Side-chain swaps in an antibody Fv against a Tobe domain protein

The target, a Tobe domain protein from Bacteroidota: MNILTGKITAIEVSGSLSLVTAVAEDVVLKSIVIETPETASYLQEGRPVKLLFKETEVIIGVGNLSNISLQNRIAGTVSSIEKGSLISRLVINTRLGEIVSVITTRAVEQLNIDINAEVKAMIKTNEMMLSE

The starting Fv, with heavy (H:) and light (L:) chains each numbered sequentially: VH: EVQLQESGPSLVKPSQTLSLTCSVTGDSINILFVSWIRKFPGNKLEYMGYILYNGHTGYHPSLKSRISITRDTSKNQHYLQLSSVTTEDTATYYCANAFGRYWGEGTLVTVSA VL: DIVLTQSPATLSVTPGDSVSLSCRASQSVKDYLHWYQQKSHESPRLLIKYASQSVSGIPSRFSGSGSGTDFTLSINSVETEDFGMYFCQQLYNALETFGGGTKLEIK

Folding the sequences together gives this model.
């Protein structure tokens, strides 16, 4: 489980859903939650939050990524790669700390990802969870 | 790689408006959440308020009637205005990112007749 | 306002000693607490983020512990460059506050 800490900067409510925008250092991150400011008191501008996402939900991008719908994008460099026969575990150093991604070994090979590769760790808004 | 630098007058007369500028420089202009903090004589730190990348602000209640924090994104600058100053506003003023990693050098402002 | 009370106000030690600085919050701030060092004529320097997390470029002799209301900054084997002021800061709500500081000085 990856955990980052940020501060809430905006909340857009529709029914029982909220699109929460938070800032972590130099990165704007977004999460969709089934909570509202009326049902969860921590949902307020300026409040700190934990942003949680599974290692298996981290998509690794290299090169030009301008035509992709993913909104959560965190720049970093690959510091380790643990290759298995089917699954590989990558550690990415970012300004937000270490982020772990688990992807197929074939994807690592097809993207030519090596130690020190410059990558973006990407997470869907509905795969980003919040905790106070 | 990010650097913050405060600038403005070092001496302000009582009842005037204190105006300071925070200039952001570095290899990436990515300060999304800027705070103003001041340190009084005697080493007491006070959080004054913040401005977000989207222009939203928040102010300490004790300052809310006198404080204005603004920005100019084209110049990578953030501004602090504190009106109706008294000698009790004498302090070193800092701008910082809201996460505490980057601080300006600080600028001493003395309020004196 | 969440009040942060730091103790002791002054701590006199010899280089090589190990020390602990206390910060107590008037209500729970969970782990949303930072520690700073500030030397004379310098800006605050972030030492520990979120109660116990290390900060890049900070010597490993600095560590933080605690949660809720009681927090500790530990310095293992104080060095001569460590003398100065130490502040805690809570980030639990948008109205952030600082502790009154602990002065670490040479005995």
């Amino acid at each position: 489980m990856n955990i980052l800490t940020g501060k809430i900067t905006a909340i857009e409510v529709s029914g029982s859903l909220s699109l929460v925008t938070a800032v972590a250092e130099d990165v704007v991150l977004k999460s969709i939650v089934i909570e509202t400011p009326e049902t969860a008191s921590y949902l307020q501008e300026g409040r700190p939050v934990k942003l949680l996402f599974k290692e298996t939900e981290v998509i690794i991008g290299v090169g030009n990524l301008s035509n992709i719908s993913l909104q959560n994008r965190i720049a970093g460099t690959v510091s380790s790669i643990e290759k298995g026969s089917l699954i590989s575990r990558l550690v990415i150093n970012t300004r937000l700390g270490e982020i772990v991604s688990v992807i197929t070994t074939r994807a690592v090979e097809q993207l030519n990802i090596d130690i020190n590769a410059e990558v973006k760790a990407m997470i869907k808004t509905n795969e980003m969870m919040l905790s106070e | 790689e990010v650097q913050l630098q405060e600038s403005g007058p070092s001496l302000v007369k009582p009842s005037q408006t204190l105006s300071l500028t925070c200039s952001v420089t570095g290899d990436s202009i990515n300060i999304l959440f800027v705070s103003w903090i001041r340190k009084f004589p005697g080493n007491k730190l006070e959080y004054m308020g913040y401005i977000l990348y989207n222009g939203h602000t928040g102010y300490h209640p004790s300052l809310k009637s006198r404080i204005s924090i603004t920005r100019d994104t084209s110049k990578n600058q953030h501004y602090l205005q504190l009106s109706s100053v008294t000698t009790e506003d004498t302090a070193t003023y800092y701008c910082a990112n809201a996460f505490g990693r980057y601080w300006g050098e600080g600028t001493l402002v003395t309020v004196s007749a | 306002d969440i009040v942060l009370t730091q103790s002791p106000a002054t701590l006199s030690v010899t280089p090589g000693d190990s020390v602990s600085l206390s910060c107590r919050a008037s209500q729970s701030v969970k782990d949303y607490l930072h520690w700073y060092q500030q030397k004379s004529h310098e800006s605050p320097r972030l030492l520990i983020k979120y109660a116990s997390q290390s900060v890049s470029g900070i010597p490993s002799r600095f560590s933080g512990s605690g949660s809720g209301t009681d927090f500790t900054l530990s310095i293992n084997s104080v060095e001569t460059e460590d003398f100065g002021m130490y502040f805690c800061q809570q980030l639990y709500n948008a109205l952030e506050t600082f502790g009154g500081g602990t002065k670490l000085e040479i005995k």

Every structure and binding outcome here is a computational prediction, and none comes from an assay.

1. Would the H:L32I variant be preferred over the starting design, the initial reference, for engaging the target? Prediction: No, the reference binds better. H:Leu32, in CDR-H1, rests against the target's Val23, Asp26 and Val27 (residues without a prefix always belong to the target). Isoleucine keeps no stable contact there, and L:Ala94 also slips off Gly46. The two side chains are equally large and similarly hydrophobic, so shape is the likely cause: leucine branches farther from the backbone, which may let it reach this patch. Leucine stays.

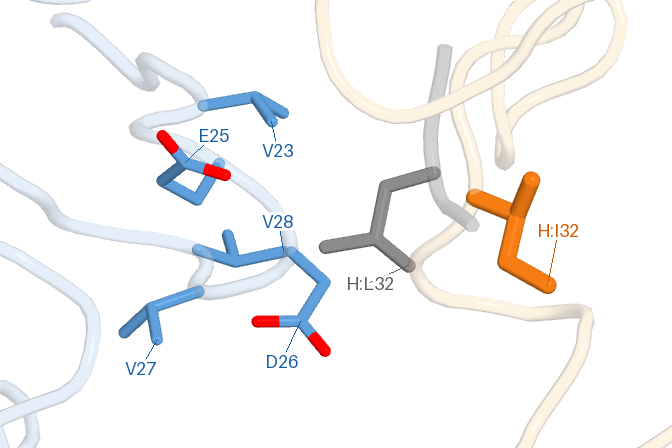
H:L32I beside Val23, Asp26 and Val27, with the old side chain in gray, the new one in orange and target residues in blue. Here and below, any dashes link polar atoms that lie close in one sampled model; the discussion ignores those that don't recur across predictions.

2. Is binding stronger or weaker with H:L52F? Prediction: Stronger. H:Leu52, in CDR-H2, lies against Thr9 and Glu45. Phenylalanine keeps both and extends to Lys7 and Ile8, while H:Phe33 gains a contact with Val23. The broad ring probably covers more of this strand, enough to outweigh the loss of a hydrogen bond from H:Tyr53 to Thr9. This variant becomes the reference.

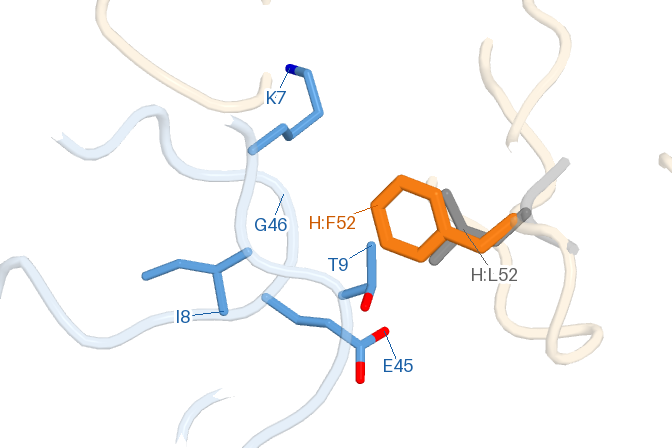
H:L52F with target residues Lys7, Ile8, Thr9 and Glu45.

3. Does the L:L91D variant bind the target more tightly than the reference does? Prediction: No, about as tightly. In the reference, L:Leu91 of CDR-L3 only grazes Pro48. Aspartate settles against Lys7 and forms a salt bridge with it, but H:Phe52 loses its own contact with that lysine and H:Phe33 leaves Val23. The new charge pair may simply be offset by the lost packing. The swap is not kept.

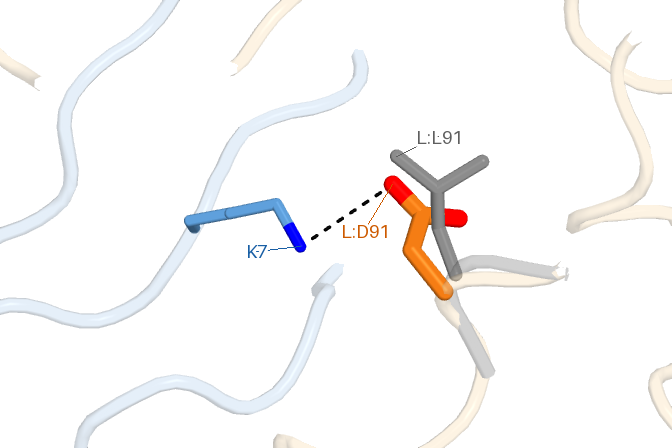
L:L91D with target residue Lys7.

4. Does H:N30G/F52L leave the binder binding better or worse than the reference? Prediction: Far worse. H:Asn30, in CDR-H1, just brushes Asp26, and glycine makes no lasting contact. Going back to leucine at H:52 gives up Lys7 and Ile8, although the H:Tyr53 hydrogen bond to Thr9 returns. Farther away, H:Phe99 loses Ala24 and L:Ala94 loses Gly46. Undoing trial 2 probably accounts for some of the drop, and glycine may loosen the loop, but this trial cannot apportion the cost. Neither swap is kept.

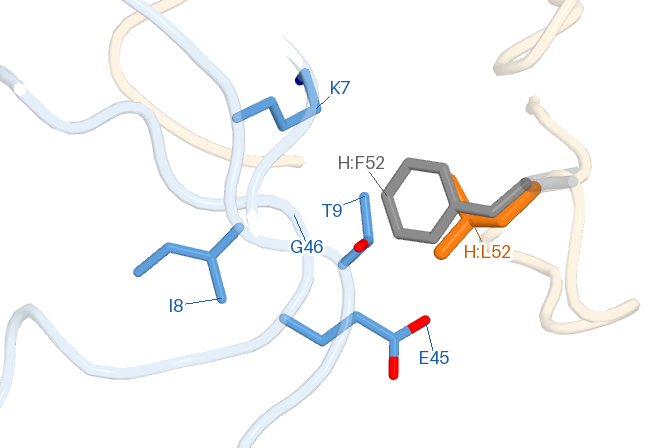
The H:F52L swap with target residues Lys7, Ile8, Thr9 and Glu45.

5. Would H:F52Y/Y53R be preferred over the reference for engaging the target? Prediction: No, the reference binds far better. In the reference, H:Phe52 covers Lys7, Ile8, Thr9 and Glu45, while its neighbor H:Tyr53 lies on Thr9, Val23 and Val28. The variant cannot be placed reliably on the target, so its contacts are unknown. An added hydroxyl could crowd the first site, and a charged arginine could be a poor match for the valines at the second, but neither idea is tested separately. Both original rings stay.

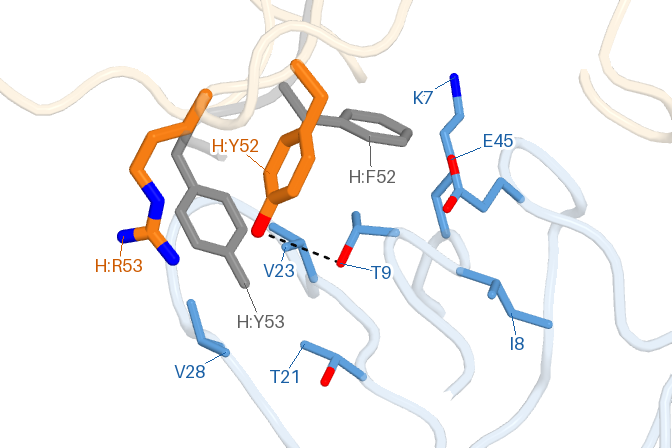
H:F52Y/Y53R with target residues including Lys7, Thr9, Val23, Val28 and Glu45.

6. Which word fits the binding of the L:Y50L variant, stronger or weaker? Prediction: Weaker. L:Tyr50, in CDR-L2, sits against Thr5, and so does the leucine that replaces it. The variant even gains a salt bridge between H:Arg101 and Glu25. These contacts do not explain the decline, though a flat ring may fit over the threonine better than a branched chain does. Tyrosine stays.

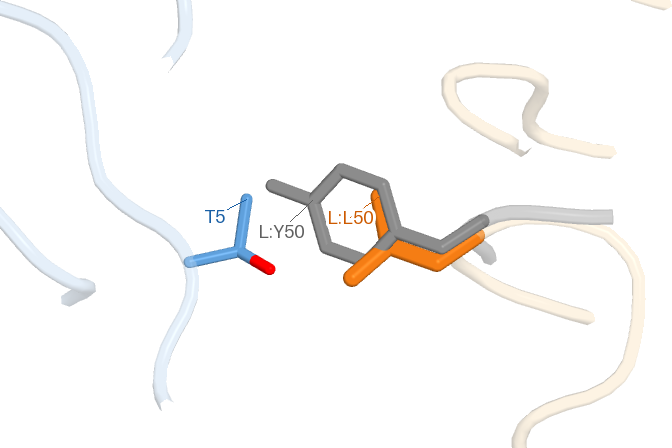
L:Y50L with target residue Thr5.

7. Does the L:L91D/A94P variant hold the target more tightly than the reference does? Prediction: Yes, more tightly. L:Asp91 again trades a faint touch on Pro48 for packing and a salt bridge with Lys7. Farther along CDR-L3, L:Ala94 meets only Gly46, whereas proline meets Gly46 and Arg47. H:Phe52 picks up Gly46 and H:Arg101 pairs with Glu25, while the same heavy-chain contacts as in trial 3 are lost. Since L:L91D alone made no clear difference, the proline appears to matter, either by itself or together with the aspartate. Its ring adds packing surface and may stiffen the loop. Both swaps enter the reference.

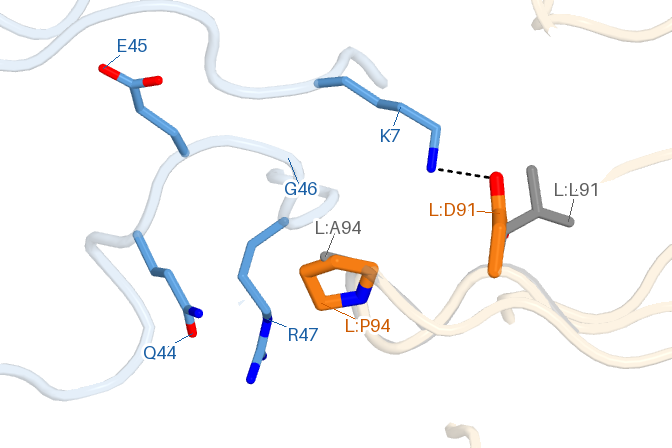
L:L91D/A94P with target residues including Lys7, Gly46 and Arg47.

8. Is binding better or worse after H:N30R? Prediction: Neither; it looks about equal. Asparagine makes only glancing contact with Asp26, and the longer arginine merely skims Asp26 and Val28. Opposite charges are near each other, yet no salt bridge forms. The position seems to lie at the rim of the interface, where a flexible side chain can remain mostly in water. Asparagine stays.

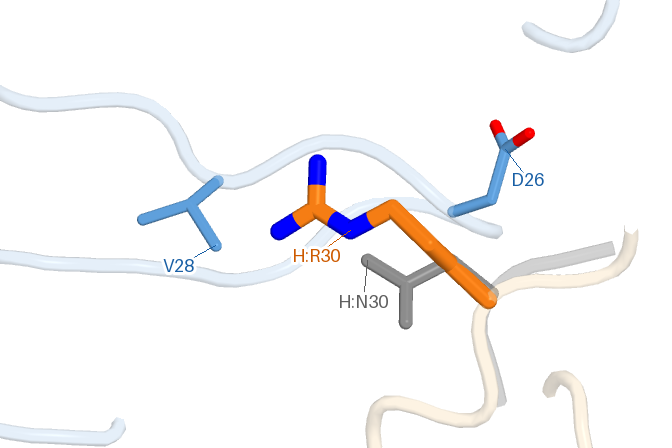
H:N30R with target residues Asp26 and Val28.

9. Would the L:E96M variant be favored over the reference for engaging the target? Prediction: No; neither binds better. L:Glu96, in CDR-L3, forms a salt bridge with Lys7, which methionine hardly reaches. H:Phe52 regains contact with the lysine, and L:Asp91 stops packing against it but keeps its salt bridge. With that aspartate present, a second acid may add little. The reference keeps its glutamate.

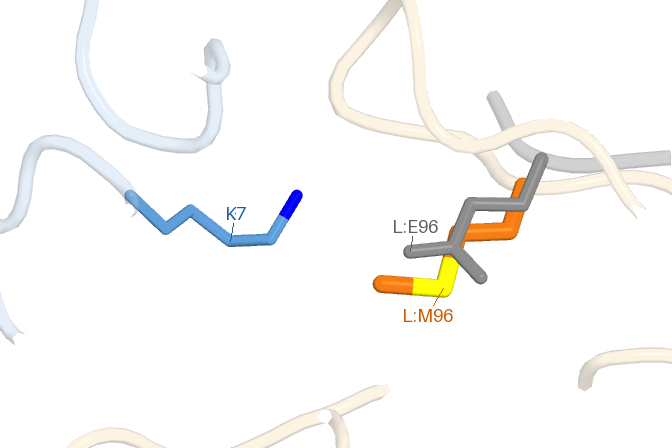
L:E96M with target residue Lys7.

10. Does H:F33L make binding stronger or weaker? Prediction: Neither; about equal. H:Phe33, in CDR-H1, leans on Lys7, and the smaller leucine only brushes it. Meanwhile H:Phe52 gains contacts with Lys7 and Val23. The nearby ring seems to make up for what leucine gives away, suggesting that H:33 need not be aromatic. The swap is not carried forward.

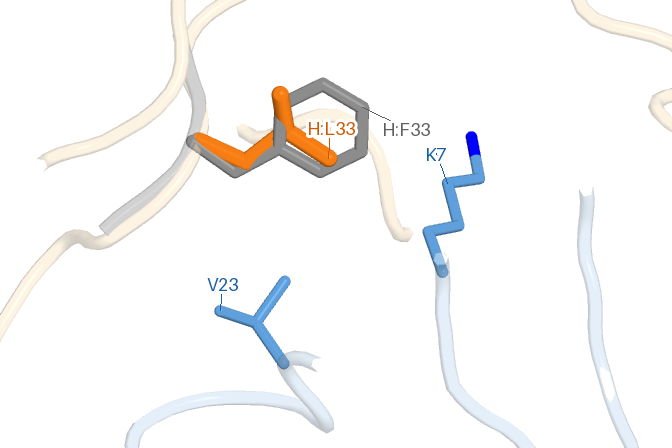
H:F33L with target residues Lys7 and Val23.

11. Does the H:F52L variant bind more tightly than the reference does? Prediction: No, less tightly. Here H:Phe52 rests on Thr9 and Gly46, while leucine rests on Thr9 and Glu45. Hydrogen bonds appear from H:Tyr53 to Thr9 and from the H:Ala98 backbone to Lys7, and one from H:His56 to the Thr9 backbone disappears. As in trial 2, phenylalanine comes out ahead even though leucine allows the H:Tyr53 bond. The ring's exact partners have changed, so its advantage probably lies in how it fills this space. Phenylalanine stays.

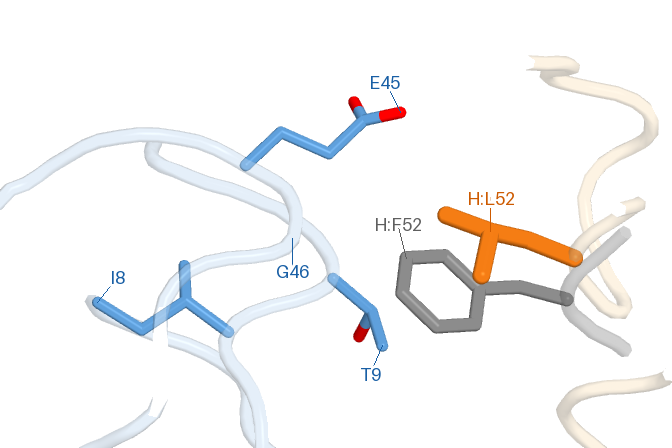
H:F52L with target residues Ile8, Thr9, Glu45 and Gly46.

12. Does H:F33I leave binding better or worse than in the reference? Prediction: Better. Phenylalanine at H:33 packs against Lys7 alone, but isoleucine engages both Lys7 and Val23, and H:Ala98 also closes on Lys7. CDR-H2 readjusts: H:Phe52 shifts from Gly46 to Glu45, H:Tyr53 leaves Thr9, and H:His56 loses its hydrogen bond to the Thr9 backbone. Leucine brought no gain in trial 10, so smaller size is unlikely to be the whole reason. Branching close to the backbone seems to suit the space between the lysine and the valine. This variant becomes the reference.

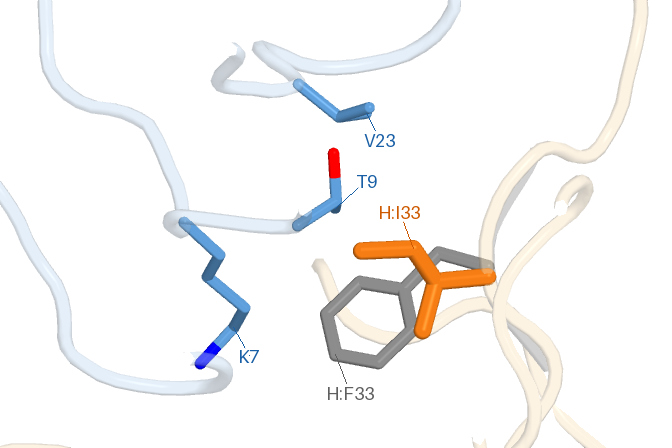
H:F33I with target residues Lys7, Thr9 and Val23.

13. Would L:Y32K be preferred over the reference for engaging the target? Prediction: No, the reference binds far better. L:Tyr32, in CDR-L1, spreads across Thr5, Pro48 and Lys50. Lysine retains only Pro48, and H:His56 no longer packs against Glu45. A slender chain probably cannot replace the ring's broad face, and its positive charge may be unwelcome near Lys50. Tyrosine stays.

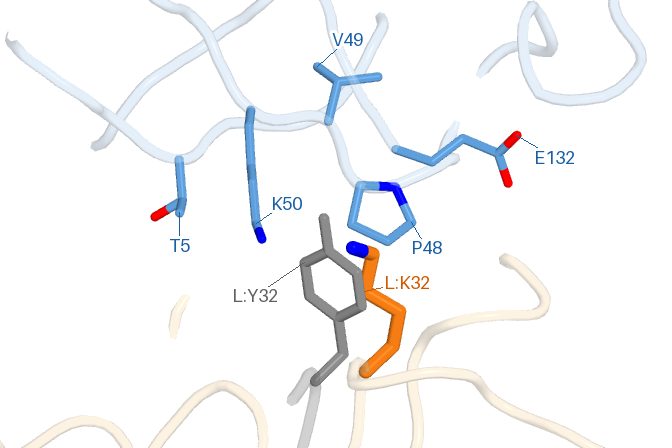
L:Y32K with target residues including Thr5, Pro48 and Lys50.

14. With H:Ile33 now in the reference, is binding stronger or weaker with H:N30R? Prediction: Neither; about equal. Where asparagine scarcely meets Asp26, arginine this time packs against it and forms a salt bridge. However, it also presses against the like-charged Arg95, and H:Ile29 loses its contact with that residue. The gain and the costs may cancel, and as in trial 8 this rim position offers arginine no net reward. Asparagine is retained.

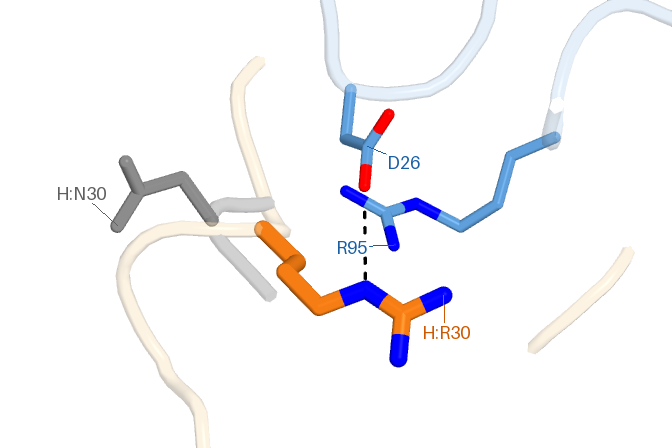
H:N30R with target residues Asp26 and Arg95.

15. Does the L:D31E/Y32N variant bind more tightly than the reference does? Prediction: No, much less tightly. L:Asp31 forms a salt bridge with Lys50, but glutamate, with the same charge on a longer arm, finds no stable partner. Asparagine at L:32 keeps Pro48 and gives up Thr5 and Lys50. Elsewhere, H:Asn30 gains packing on Asp26 and L:Tyr92 on Arg47, while H:Ile29 leaves Arg95. Trial 13 makes the missing tyrosine a likely contributor, though the share due to L:D31E is unknown. Neither swap is kept.

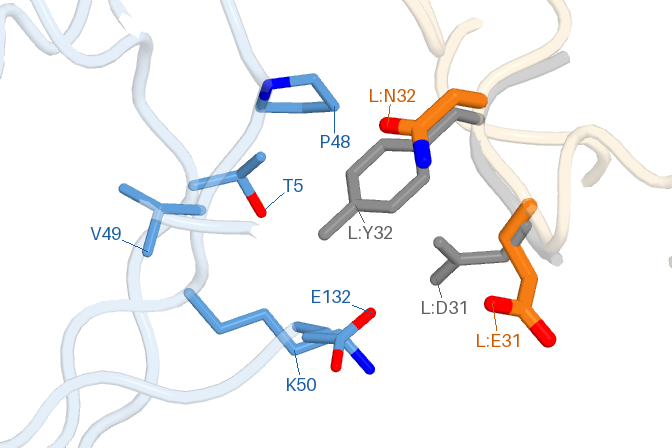
L:D31E/Y32N with target residues including Thr5, Pro48 and Lys50.

16. Is binding better or worse after L:K30R? Prediction: Neither; it looks about equal. L:Lys30, in CDR-L1, forms a salt bridge with Glu132, the last residue of the target sequence. Arginine lies against that glutamate without forming the bridge. It preserves the positive charge, so this particular pairing may not need precise geometry. Lysine stays.

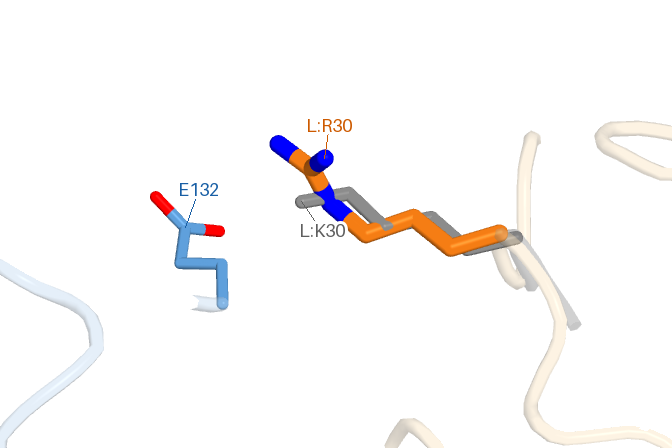
L:K30R with target residue Glu132.

The best design overall is the one from trial 12, carrying H:F33I/L52F and L:L91D/A94P. Its interface is modelled with confidence, and it is predicted to bind far better than the starting Fv.

Its sequence is: VH: EVQLQESGPSLVKPSQTLSLTCSVTGDSINILIVSWIRKFPGNKLEYMGYIFYNGHTGYHPSLKSRISITRDTSKNQHYLQLSSVTTEDTATYYCANAFGRYWGEGTLVTVSA VL: DIVLTQSPATLSVTPGDSVSLSCRASQSVKDYLHWYQQKSHESPRLLIKYASQSVSGIPSRFSGSGSGTDFTLSINSVETEDFGMYFCQQDYNPLETFGGGTKLEIK

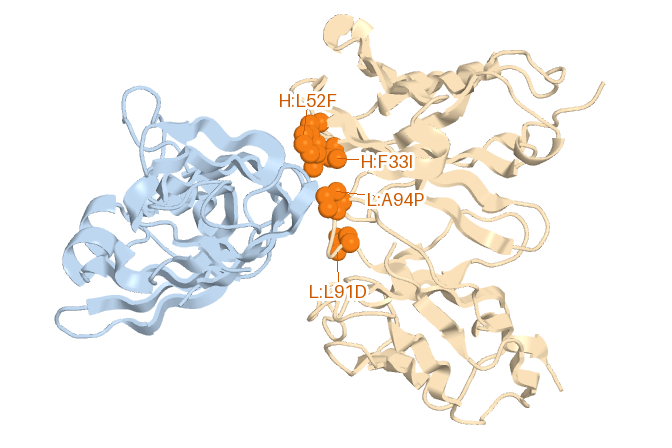
The whole final complex, with the target in pale blue, the binder in pale orange and the side chains that differ from the start as orange spheres.

What does this target want from a binder? The predictions favor well-shaped hydrophobic side chains over the strands bearing Lys7, Thr9 and Val23: leucine at H:32, isoleucine at H:33 and phenylalanine at H:52. The choice between isomers matters, since isoleucine beats leucine at H:33 and loses to it at H:32. H:Tyr53 and H:Phe99 also cover Val23 in the model, although neither is tested alone.

On the light chain, the predictions favor tyrosine at L:32, spanning Thr5, Pro48 and Lys50, and tyrosine at L:50, against Thr5. They also favor proline at L:94, against Gly46 and Arg47, together with aspartate at L:91, facing Lys7. L:Asp31 pairs with Lys50 and is prudent to keep, while H:30, L:30 and L:96 each tolerate a swap with little predicted effect.

The changes to avoid are replacing the light-chain tyrosines at L:32 and L:50 with the non-aromatic residues tried, shrinking H:Phe52 to leucine, and the combinations H:F52Y/Y53R and H:N30G/F52L. An extra salt bridge or hydrogen bond is no guarantee of stronger predicted binding here, and the gains come with side chains that appear to fit the surface more closely.